Interviewer: What surface of the target does the binder cover?

Designer: A mostly helical face of a putative quinol monooxygenase from Uliginosibacterium, along with a neighbouring loop and strand. It mixes polar and charged side chains with hydrophobic ones.

Interviewer: The target sequence is: MSIHVFASVTPKPEHLAAAEAILREAVTHSRKEPGCLRYDLFRTVQGEPGFQFFETYTDQAALAAHAQSAHFQTLKEQITPLLARPLAISITTAVDVAV

The starting antibody Fv is: VH: EVQLQESGPSLVKPSQTLSLTCSVTGDDITSKRWSWIRKFPGNKLEYMGYIREDGRAYYHPSLKSRISITRDTSKNQHYLQLSSVTTEDTATYYCANQFLDYWGEGTLVTVSA VL: DIVLTQSPATLSVTPGDSVSLSCRASQSLGFFYHWYQQKSHESPRLLIKYLSLRASGIPSRFSGSGSGTDFTLSINSVETEDFGMYFCQQDTWGPETFGGGTKLEIK

Here is the predicted structure of the unmutated complex.
Amino acid sequence: MSIHVFASVTPKPEHLAAAEAILREAVTHSRKEPGCLRYDLFRTVQGEPGFQFFETYTDQAALAAHAQSAHFQTLKEQITPLLARPLAISITTAVDVAV
Amino acid sequence: EVQLQESGPSLVKPSQTLSLTCSVTGDDITSKRWSWIRKFPGNKLEYMGYIREDGRAYYHPSLKSRISITRDTSKNQHYLQLSSVTTEDTATYYCANQFLDYWGEGTLVTVSA
Amino acid sequence: DIVLTQSPATLSVTPGDSVSLSCRASQSLGFFYHWYQQKSHESPRLLIKYLSLRASGIPSRFSGSGSGTDFTLSINSVETEDFGMYFCQQDTWGPETFGGGTKLEIK
């Protein structure tokens, strides 16, 4: 039923601050979507500097609405030239998730 | 109901600039993003690029040196220009909305000497 | 660019048959994956968006599925109006690309 998304964003080192600003804007807009139940942004502690998202959507249609939103398309346009490598995205459903 | 219609010359000579117009009715072009796609002989589709609500355009990297997408908001039209064409640019050209669920009728452009 | 390889190039069937059209991506696409139909002398029509969501007005005999790099369009009980070209398309990250197409034709 619910869809959970894990995404990894690895900016070039010289773009870390700019990427964070862009990602923070995406968080603000995504949390306003009726079907977006969770949209959390994390900073990597070890290894290659970067960011991670944990997202939850009510269903597949809600995830599609997120993908078509103006703010997601803006995020895609702004972040892509700053990346060291392509975004890594995993779309999952729950096996055991705490409430 | 959104409708899109391509127009422009059906024949262009090599080395010239191909210029096409997309006329949009049923929506304001500044409220959406609009795309150009072409279909080559042999049924190969190529996404060419799009224009944003604010007029900034984004292009497929393989075309970036030759392509321009612009608009005239007072006419509710957006435009494709492709410079330095060759016979390999012969295709049916479509305009569409960003998510490709509304397409124009398409216009065949032949590039030949 | 992400390359989408469609197979078979041509699929000949009798109305009433059920068929599957294949699209394989050069790297994982996940969710950002779409199918279009194009009949002779018509513009492409969106059938399936985001892996498995039918576009408005698309009959339930069309369905999409897949994971990783392998994606399928299924047509249960092909009708005569279904013959034509079928394209897969992706719009994940980077340039949008299309598959080479599968022609569905009457046997």

How should we read the results?

Designer: The structures are computed, and each effect rests on a prediction of interface quality rather than a measurement. Binder residues carry HC or LC, for heavy or light chain, and all others are the target's. Numbering runs sequentially along each chain.

Interviewer: The first round puts tryptophan in place of LC Phe32. What happens?

Designer: Predicted affinity stays about level, so the start remains our working design. Both rings rest against target Ala67 and Phe72, and the larger one finds no new partner.

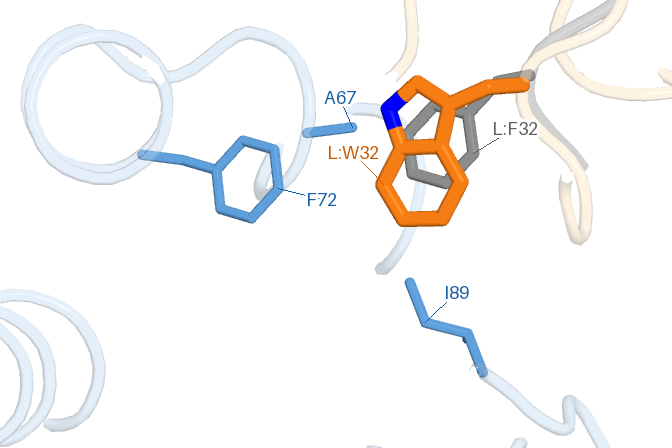
Tryptophan in place of LC Phe32 near target Ala67, Phe72 and Ile89, with the old side chain gray, the new one orange and target residues blue. The close-ups each come from a single predicted structure, whose polar contacts are dashed; the text counts only contacts that most of the models share.

Interviewer: And arginine in place of HC Gln98?

Designer: That swap is expected to enhance affinity, and it enters the working design. Arginine keeps glutamine's hydrogen bond to target Gln73, but loses the packing there and brings its positive charge near target Lys76. These contacts don't explain the gain.

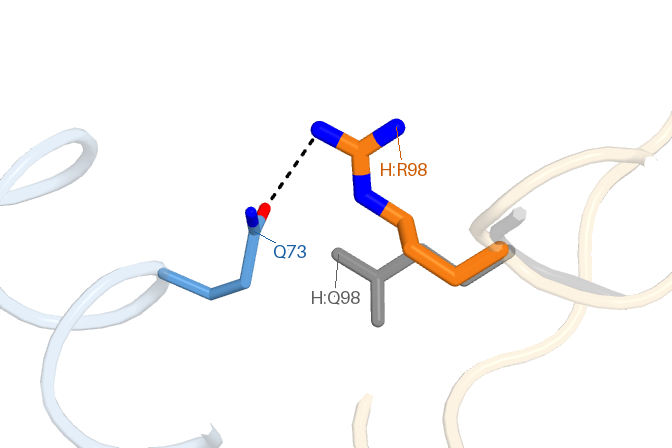
Arginine in place of HC Gln98, beside target Gln73.

Interviewer: What about lysine in place of HC Arg52, tyrosine in place of LC Phe32 and phenylalanine in place of LC Leu53?

Designer: Together they are expected to reduce affinity sharply, and none is kept. Lysine preserves the salt bridge to target Glu77, and phenylalanine touches Ala61 as well as Gln60. However, the new tyrosine loses target Phe72, and LC Tyr50 loses its backbone hydrogen bond to Gln60. A hydroxyl may fit poorly beside Phe72, though no swap is isolated.

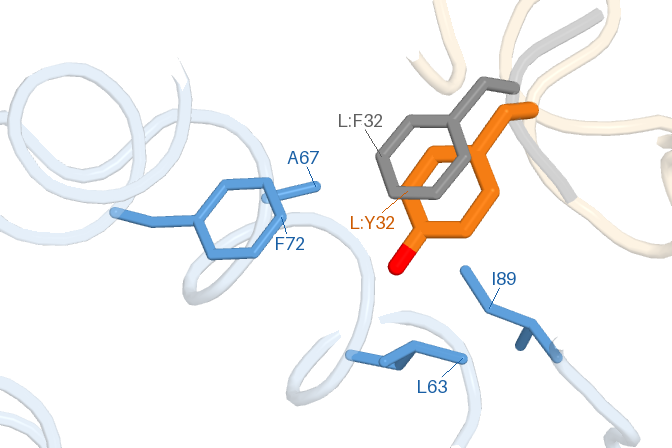
Tyrosine in place of LC Phe32, with target Leu63, Ala67, Phe72 and Ile89.

Interviewer: Glutamate in place of HC Tyr50, with aspartate in place of LC Leu53?

Designer: A large reduction in affinity is expected, so the working design stands. The tyrosine hydrogen-bonds to target Glu77, and the leucine lies against Gln60. The variant can't be placed reliably on the target, so repulsion between the new glutamate and Glu77 is only a plausible guess.

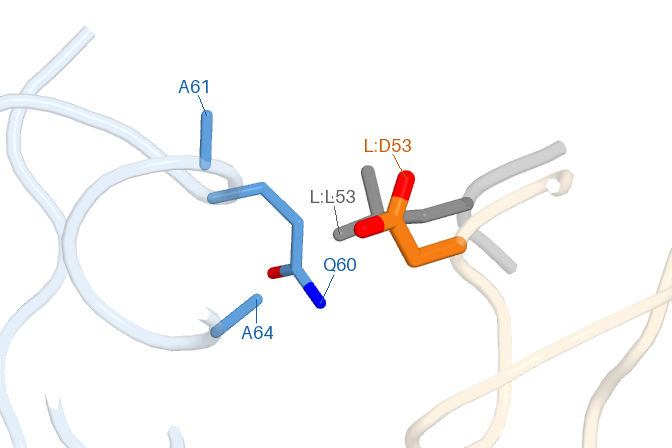
Aspartate in place of LC Leu53, with target Gln60, Ala61 and Ala64.

Interviewer: Suppose we have glutamine in place of LC Phe31, tryptophan in place of LC Tyr50 and phenylalanine in place of LC Leu53.

Designer: That set is expected to reduce affinity greatly and is dropped. Glutamine gains a hydrogen bond to the backbone of target Ile91 but gives up Leu63 and Ala64. Tryptophan loses target Gln68, and LC Ser52 no longer bonds to Gln60. New contacts, including phenylalanine's with Ile91, apparently can't compensate.

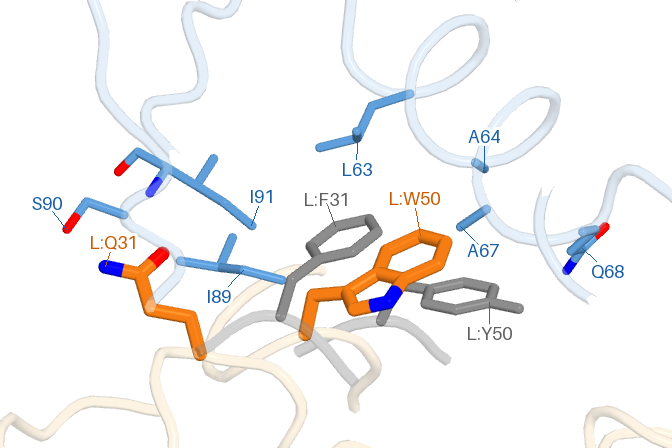
Tryptophan in place of LC Tyr50 and glutamine in place of LC Phe31, near target Leu63, Ala64, Gln68 and Ile91.

Interviewer: How does phenylalanine in place of HC Tyr58 fare?

Designer: Little change in affinity is expected, and tyrosine stays. Either ring leans on target Glu77, which suggests the hydroxyl contributes little.

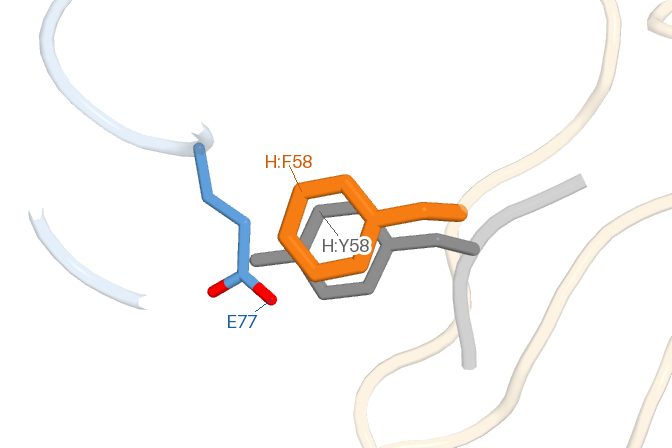
Phenylalanine in place of HC Tyr58, beside target Glu77.

Interviewer: Serine in place of LC Ala55?

Designer: Predicted affinity is essentially unchanged, so alanine remains. Neither residue makes lasting contact with the target.

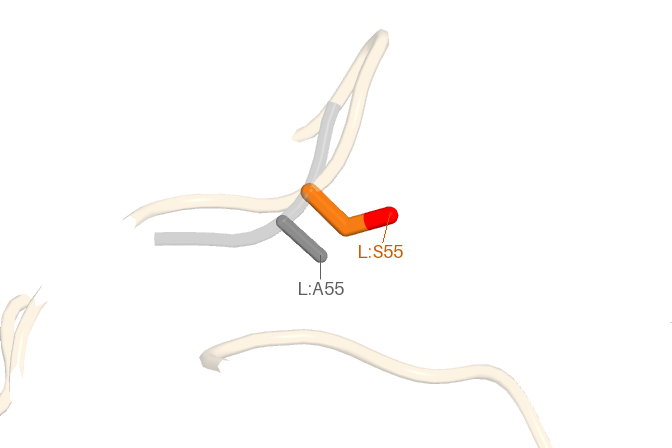
Serine in place of LC Ala55, with no target residue close enough to show.

Interviewer: Then histidine in place of both HC Tyr58 and LC Leu53?

Designer: The pair is expected to reduce affinity and is set aside. HC His58 still lies against target Glu77, whereas LC His53 only grazes Gln60, where leucine sits snugly. That looser fit may be the cost, but either swap could contribute.

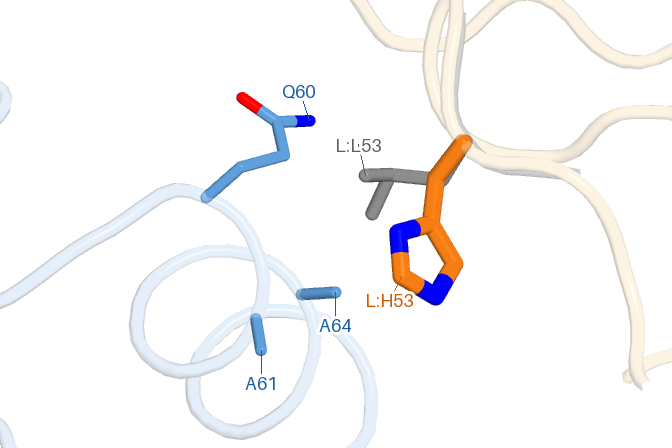
Histidine in place of LC Leu53, near target Gln60, Ala61 and Ala64.

Interviewer: What does tryptophan in place of HC Arg33 do?

Designer: It leaves expected affinity about the same, and arginine is retained. The salt bridge to target Glu77 and hydrogen bond to Thr74 give way to packing against Ala70 and Gln73. Meanwhile HC Arg52 picks up a hydrogen bond to Thr74, and HC Tyr58 one to Glu77, so the neighbours may cover the loss.

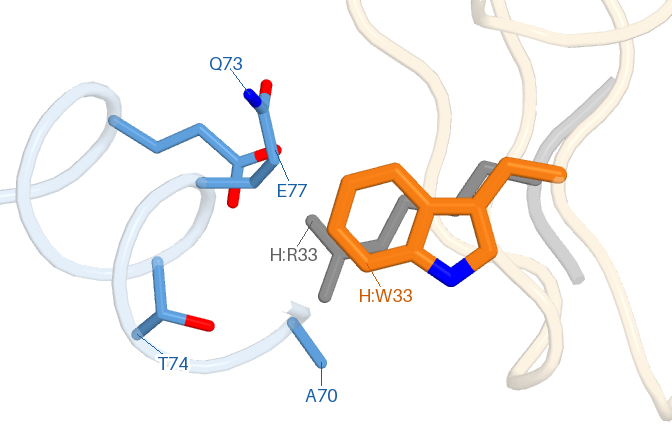
Tryptophan in place of HC Arg33, with target Ala70, Gln73, Thr74 and Glu77.

Interviewer: And tyrosine in place of HC Phe99, plus glutamate in place of LC Phe31?

Designer: They are expected to reduce affinity steeply, so both are discarded. Tyrosine keeps the ring's contacts with target Gln68 and Gln73 and adds a hydrogen bond to the Gln68 backbone. Glutamate bonds to target Gln60 but abandons Leu63 and Ala64. I suspect that a charge on this hydrophobic patch costs more than the bonds repay.

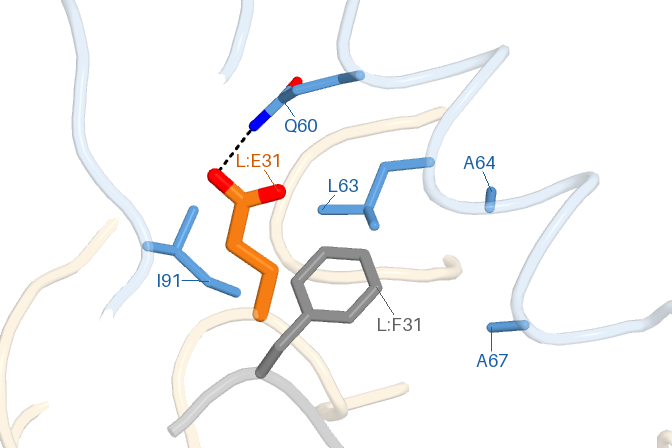
Glutamate in place of LC Phe31, near target Gln60, Leu63, Ala64 and Ile91.

Interviewer: The next round has isoleucine in place of LC Phe31, glutamine in place of LC Tyr50 and methionine in place of LC Thr92.

Designer: Reduced affinity is expected, and the working design holds. Isoleucine keeps target Leu63 and Ile91 but loses Ala64, while glutamine loses Ala67 and Gln68. Methionine trades a backbone hydrogen bond to target Lys76 for contact with Ile89. Removing both rings probably leaves the helix less well covered.

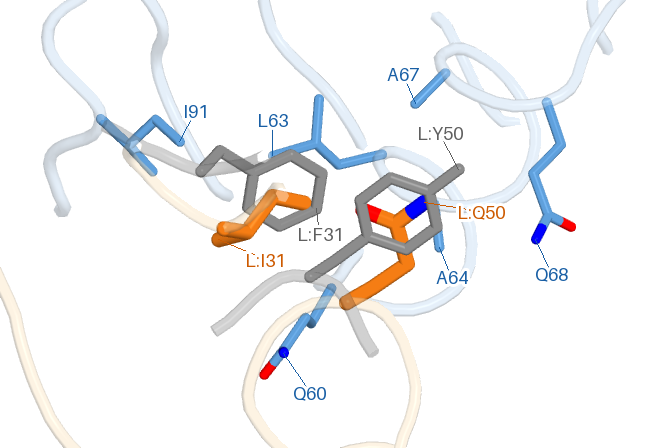
Glutamine in place of LC Tyr50 and isoleucine in place of LC Phe31, with target Leu63, Ala64, Ala67, Gln68 and Ile91.

Interviewer: What of valine in place of LC Leu29, serine in place of LC Gly30 and leucine in place of LC Tyr33?

Designer: These are expected to enhance affinity, and all three carry forward. Serine reaches target Ile89, where glycine has no steady contact, and LC Phe31 now meets Ala67. The other two positions stay off the target before and after. They may reshape the loop, but the credit belongs to the group.

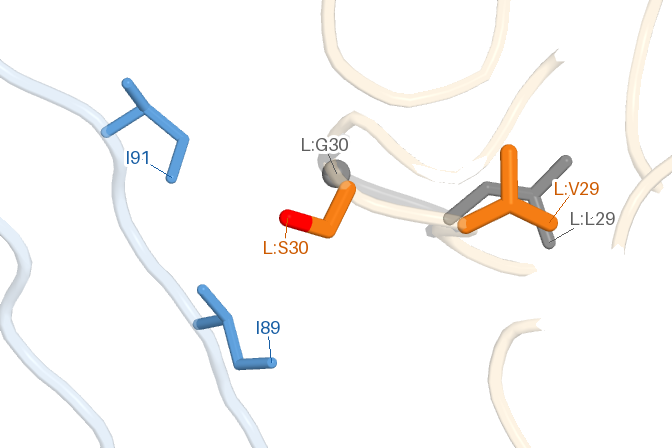
Serine in place of LC Gly30 and valine in place of LC Leu29, near target Ile89 and Ile91.

Interviewer: Now histidine in place of HC Arg52, serine in place of HC Phe99 and tyrosine in place of LC Phe31?

Designer: Expected affinity is greatly reduced, and the set is left behind. Histidine loses the salt bridge to target Glu77. Serine only brushes Gln68, where phenylalanine covers both Gln68 and Gln73. Tyrosine keeps Leu63 and Ile91 and exchanges Ala67 for Ile89, so the HC losses seem the likelier cause.

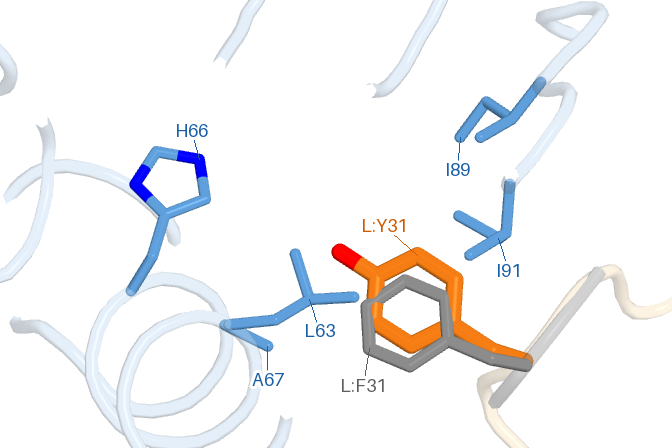
Tyrosine in place of LC Phe31, with target Leu63, Ala67, Ile89 and Ile91.

Interviewer: Take asparagine in place of HC Tyr58, serine in place of HC Arg98 and tyrosine in place of LC Leu53.

Designer: This combination is expected to reduce affinity severely and isn't adopted. Asparagine scarcely reaches target Glu77, and serine loses arginine's hydrogen bond to Gln73. Tyrosine spreads from Gln60 onto Ala61 and Ala64, and LC Lys49 gains a bond to Gln68. Those additions seem unable to offset the shorter HC side chains.

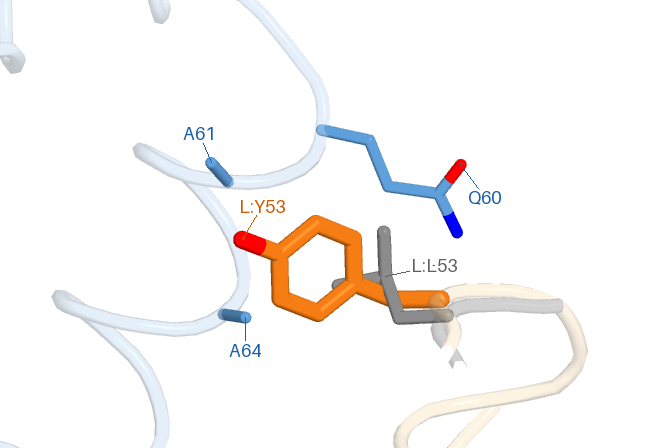
Tyrosine in place of LC Leu53, near target Gln60, Ala61 and Ala64.

Interviewer: Threonine in place of HC Ala57, with phenylalanine in place of LC Thr92?

Designer: Enhanced affinity is expected, and both join the working design. LC Thr92 by now only skims target Lys76, whereas phenylalanine makes a backbone hydrogen bond to it and rests against Leu87. LC Trp93 shifts from Leu87 to Thr80 and Leu83, and LC Phe31 gains Ile89. HC position 57 has no steady contact either way, so the added hydrophobic packing is a plausible explanation, though the swaps aren't separated.

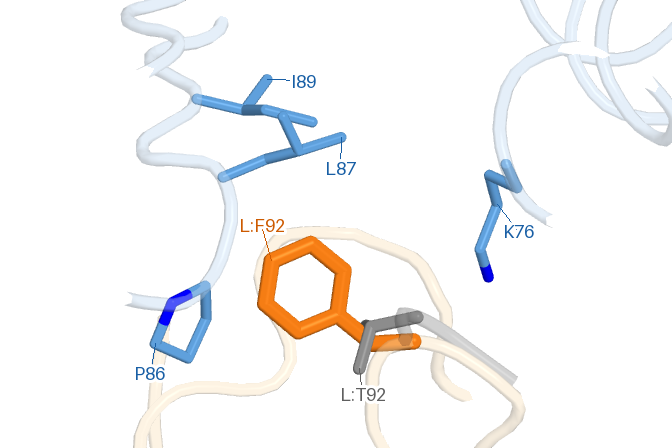
Phenylalanine in place of LC Thr92, with target Lys76, Pro86, Leu87 and Ile89.

Interviewer: What follows from serine in place of LC Tyr50?

Designer: It is expected to reduce affinity, so tyrosine stays. Serine makes a backbone hydrogen bond to target Gln60 but forfeits the ring's contacts with Ala64, Ala67 and Gln68. Small alanines leave room for a ring to lie against a helix, and this lone swap suggests that such coverage outweighs the bond.

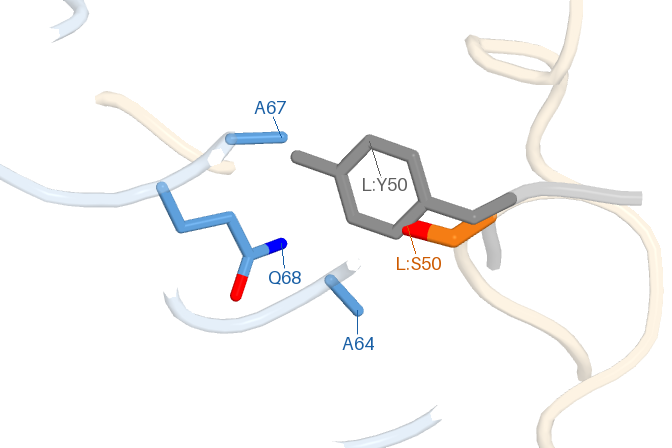
Serine in place of LC Tyr50, near target Ala64, Ala67 and Gln68.

Interviewer: And leucine in place of HC Tyr58, aspartate in place of LC Ser52 and isoleucine in place of LC Phe92?

Designer: The expected effect is reduced affinity, and none is taken up. Leucine still meets target Glu77, but aspartate loses serine's hydrogen bond to Gln60. Isoleucine loses both the Leu87 contact and the backbone bond to Lys76, and LC Phe31 slips off Ile89. Shape may matter as well as hydrophobicity at LC position 92, although the effects are entangled.

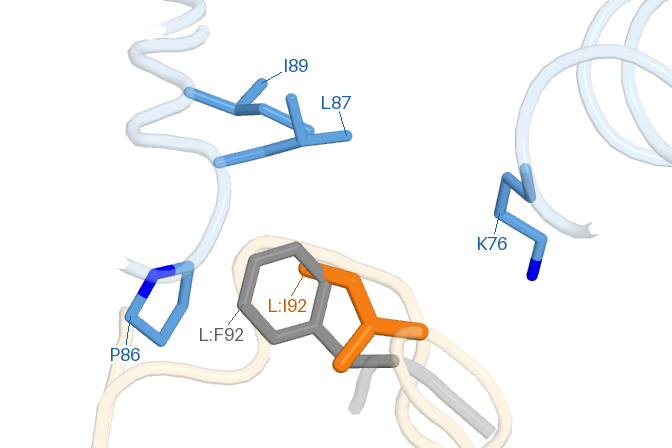
Isoleucine in place of LC Phe92, with target Lys76, Pro86, Leu87 and Ile89.

Interviewer: Which design comes out best overall?

Designer: The one with HC Thr57 and HC Arg98, together with LC Val29, LC Ser30, LC Leu33 and LC Phe92. These swaps are expected to enhance affinity greatly over the start, and the interface is predicted with confidence.

Its sequence is: VH: EVQLQESGPSLVKPSQTLSLTCSVTGDDITSKRWSWIRKFPGNKLEYMGYIREDGRTYYHPSLKSRISITRDTSKNQHYLQLSSVTTEDTATYYCANRFLDYWGEGTLVTVSA VL: DIVLTQSPATLSVTPGDSVSLSCRASQSVSFFLHWYQQKSHESPRLLIKYLSLRASGIPSRFSGSGSGTDFTLSINSVETEDFGMYFCQQDFWGPETFGGGTKLEIK

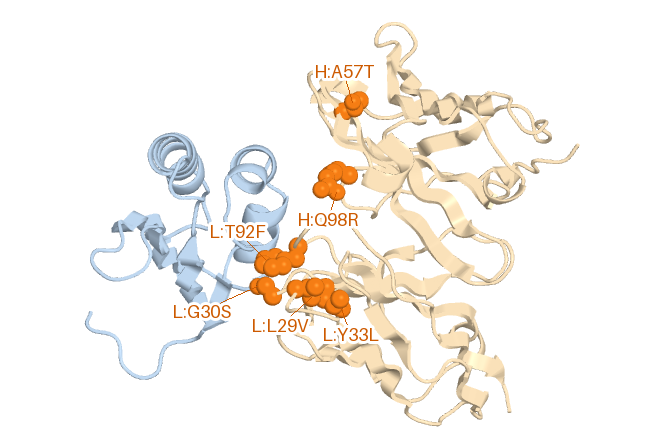
The whole final complex, with the target pale blue, the binder pale orange and side chains that differ from the start as orange spheres.

Interviewer: So what does this target want from a binder?

Designer: The predictions favor aromatic rings over its hydrophobic surface. LC Phe31 covers target Leu63, Ala67, Ile89 and Ile91, while LC Tyr50 lies along Ala64, Ala67 and Gln68. LC Phe92 and LC Trp93 cover the stretch from Thr80 to Leu87, and either phenylalanine or tryptophan serves at LC position 32, against Phe72. The neighbouring LC Val29, LC Ser30 and LC Leu33 are favored as a set.

On the polar side, they favor positive charge and hydrogen bond donors around target Glu77, from HC Arg52, HC Tyr50 and HC Arg33, though tryptophan can replace the last. HC position 58 takes tyrosine or phenylalanine. HC Phe99 covers Gln68 and Gln73, and LC Ser52 bonds to Gln60. Arginine is preferred at HC position 98, although it isn't among the final model's steady contacts.

They disfavor serine at LC position 50 and, on evidence from combined swaps only, glutamine or glutamate at LC position 31, acidic residues facing Glu77 or Gln60, and shorter side chains at the HC contacts. On this surface, a new hydrogen bond is generally predicted to be a poor trade for a well-seated ring.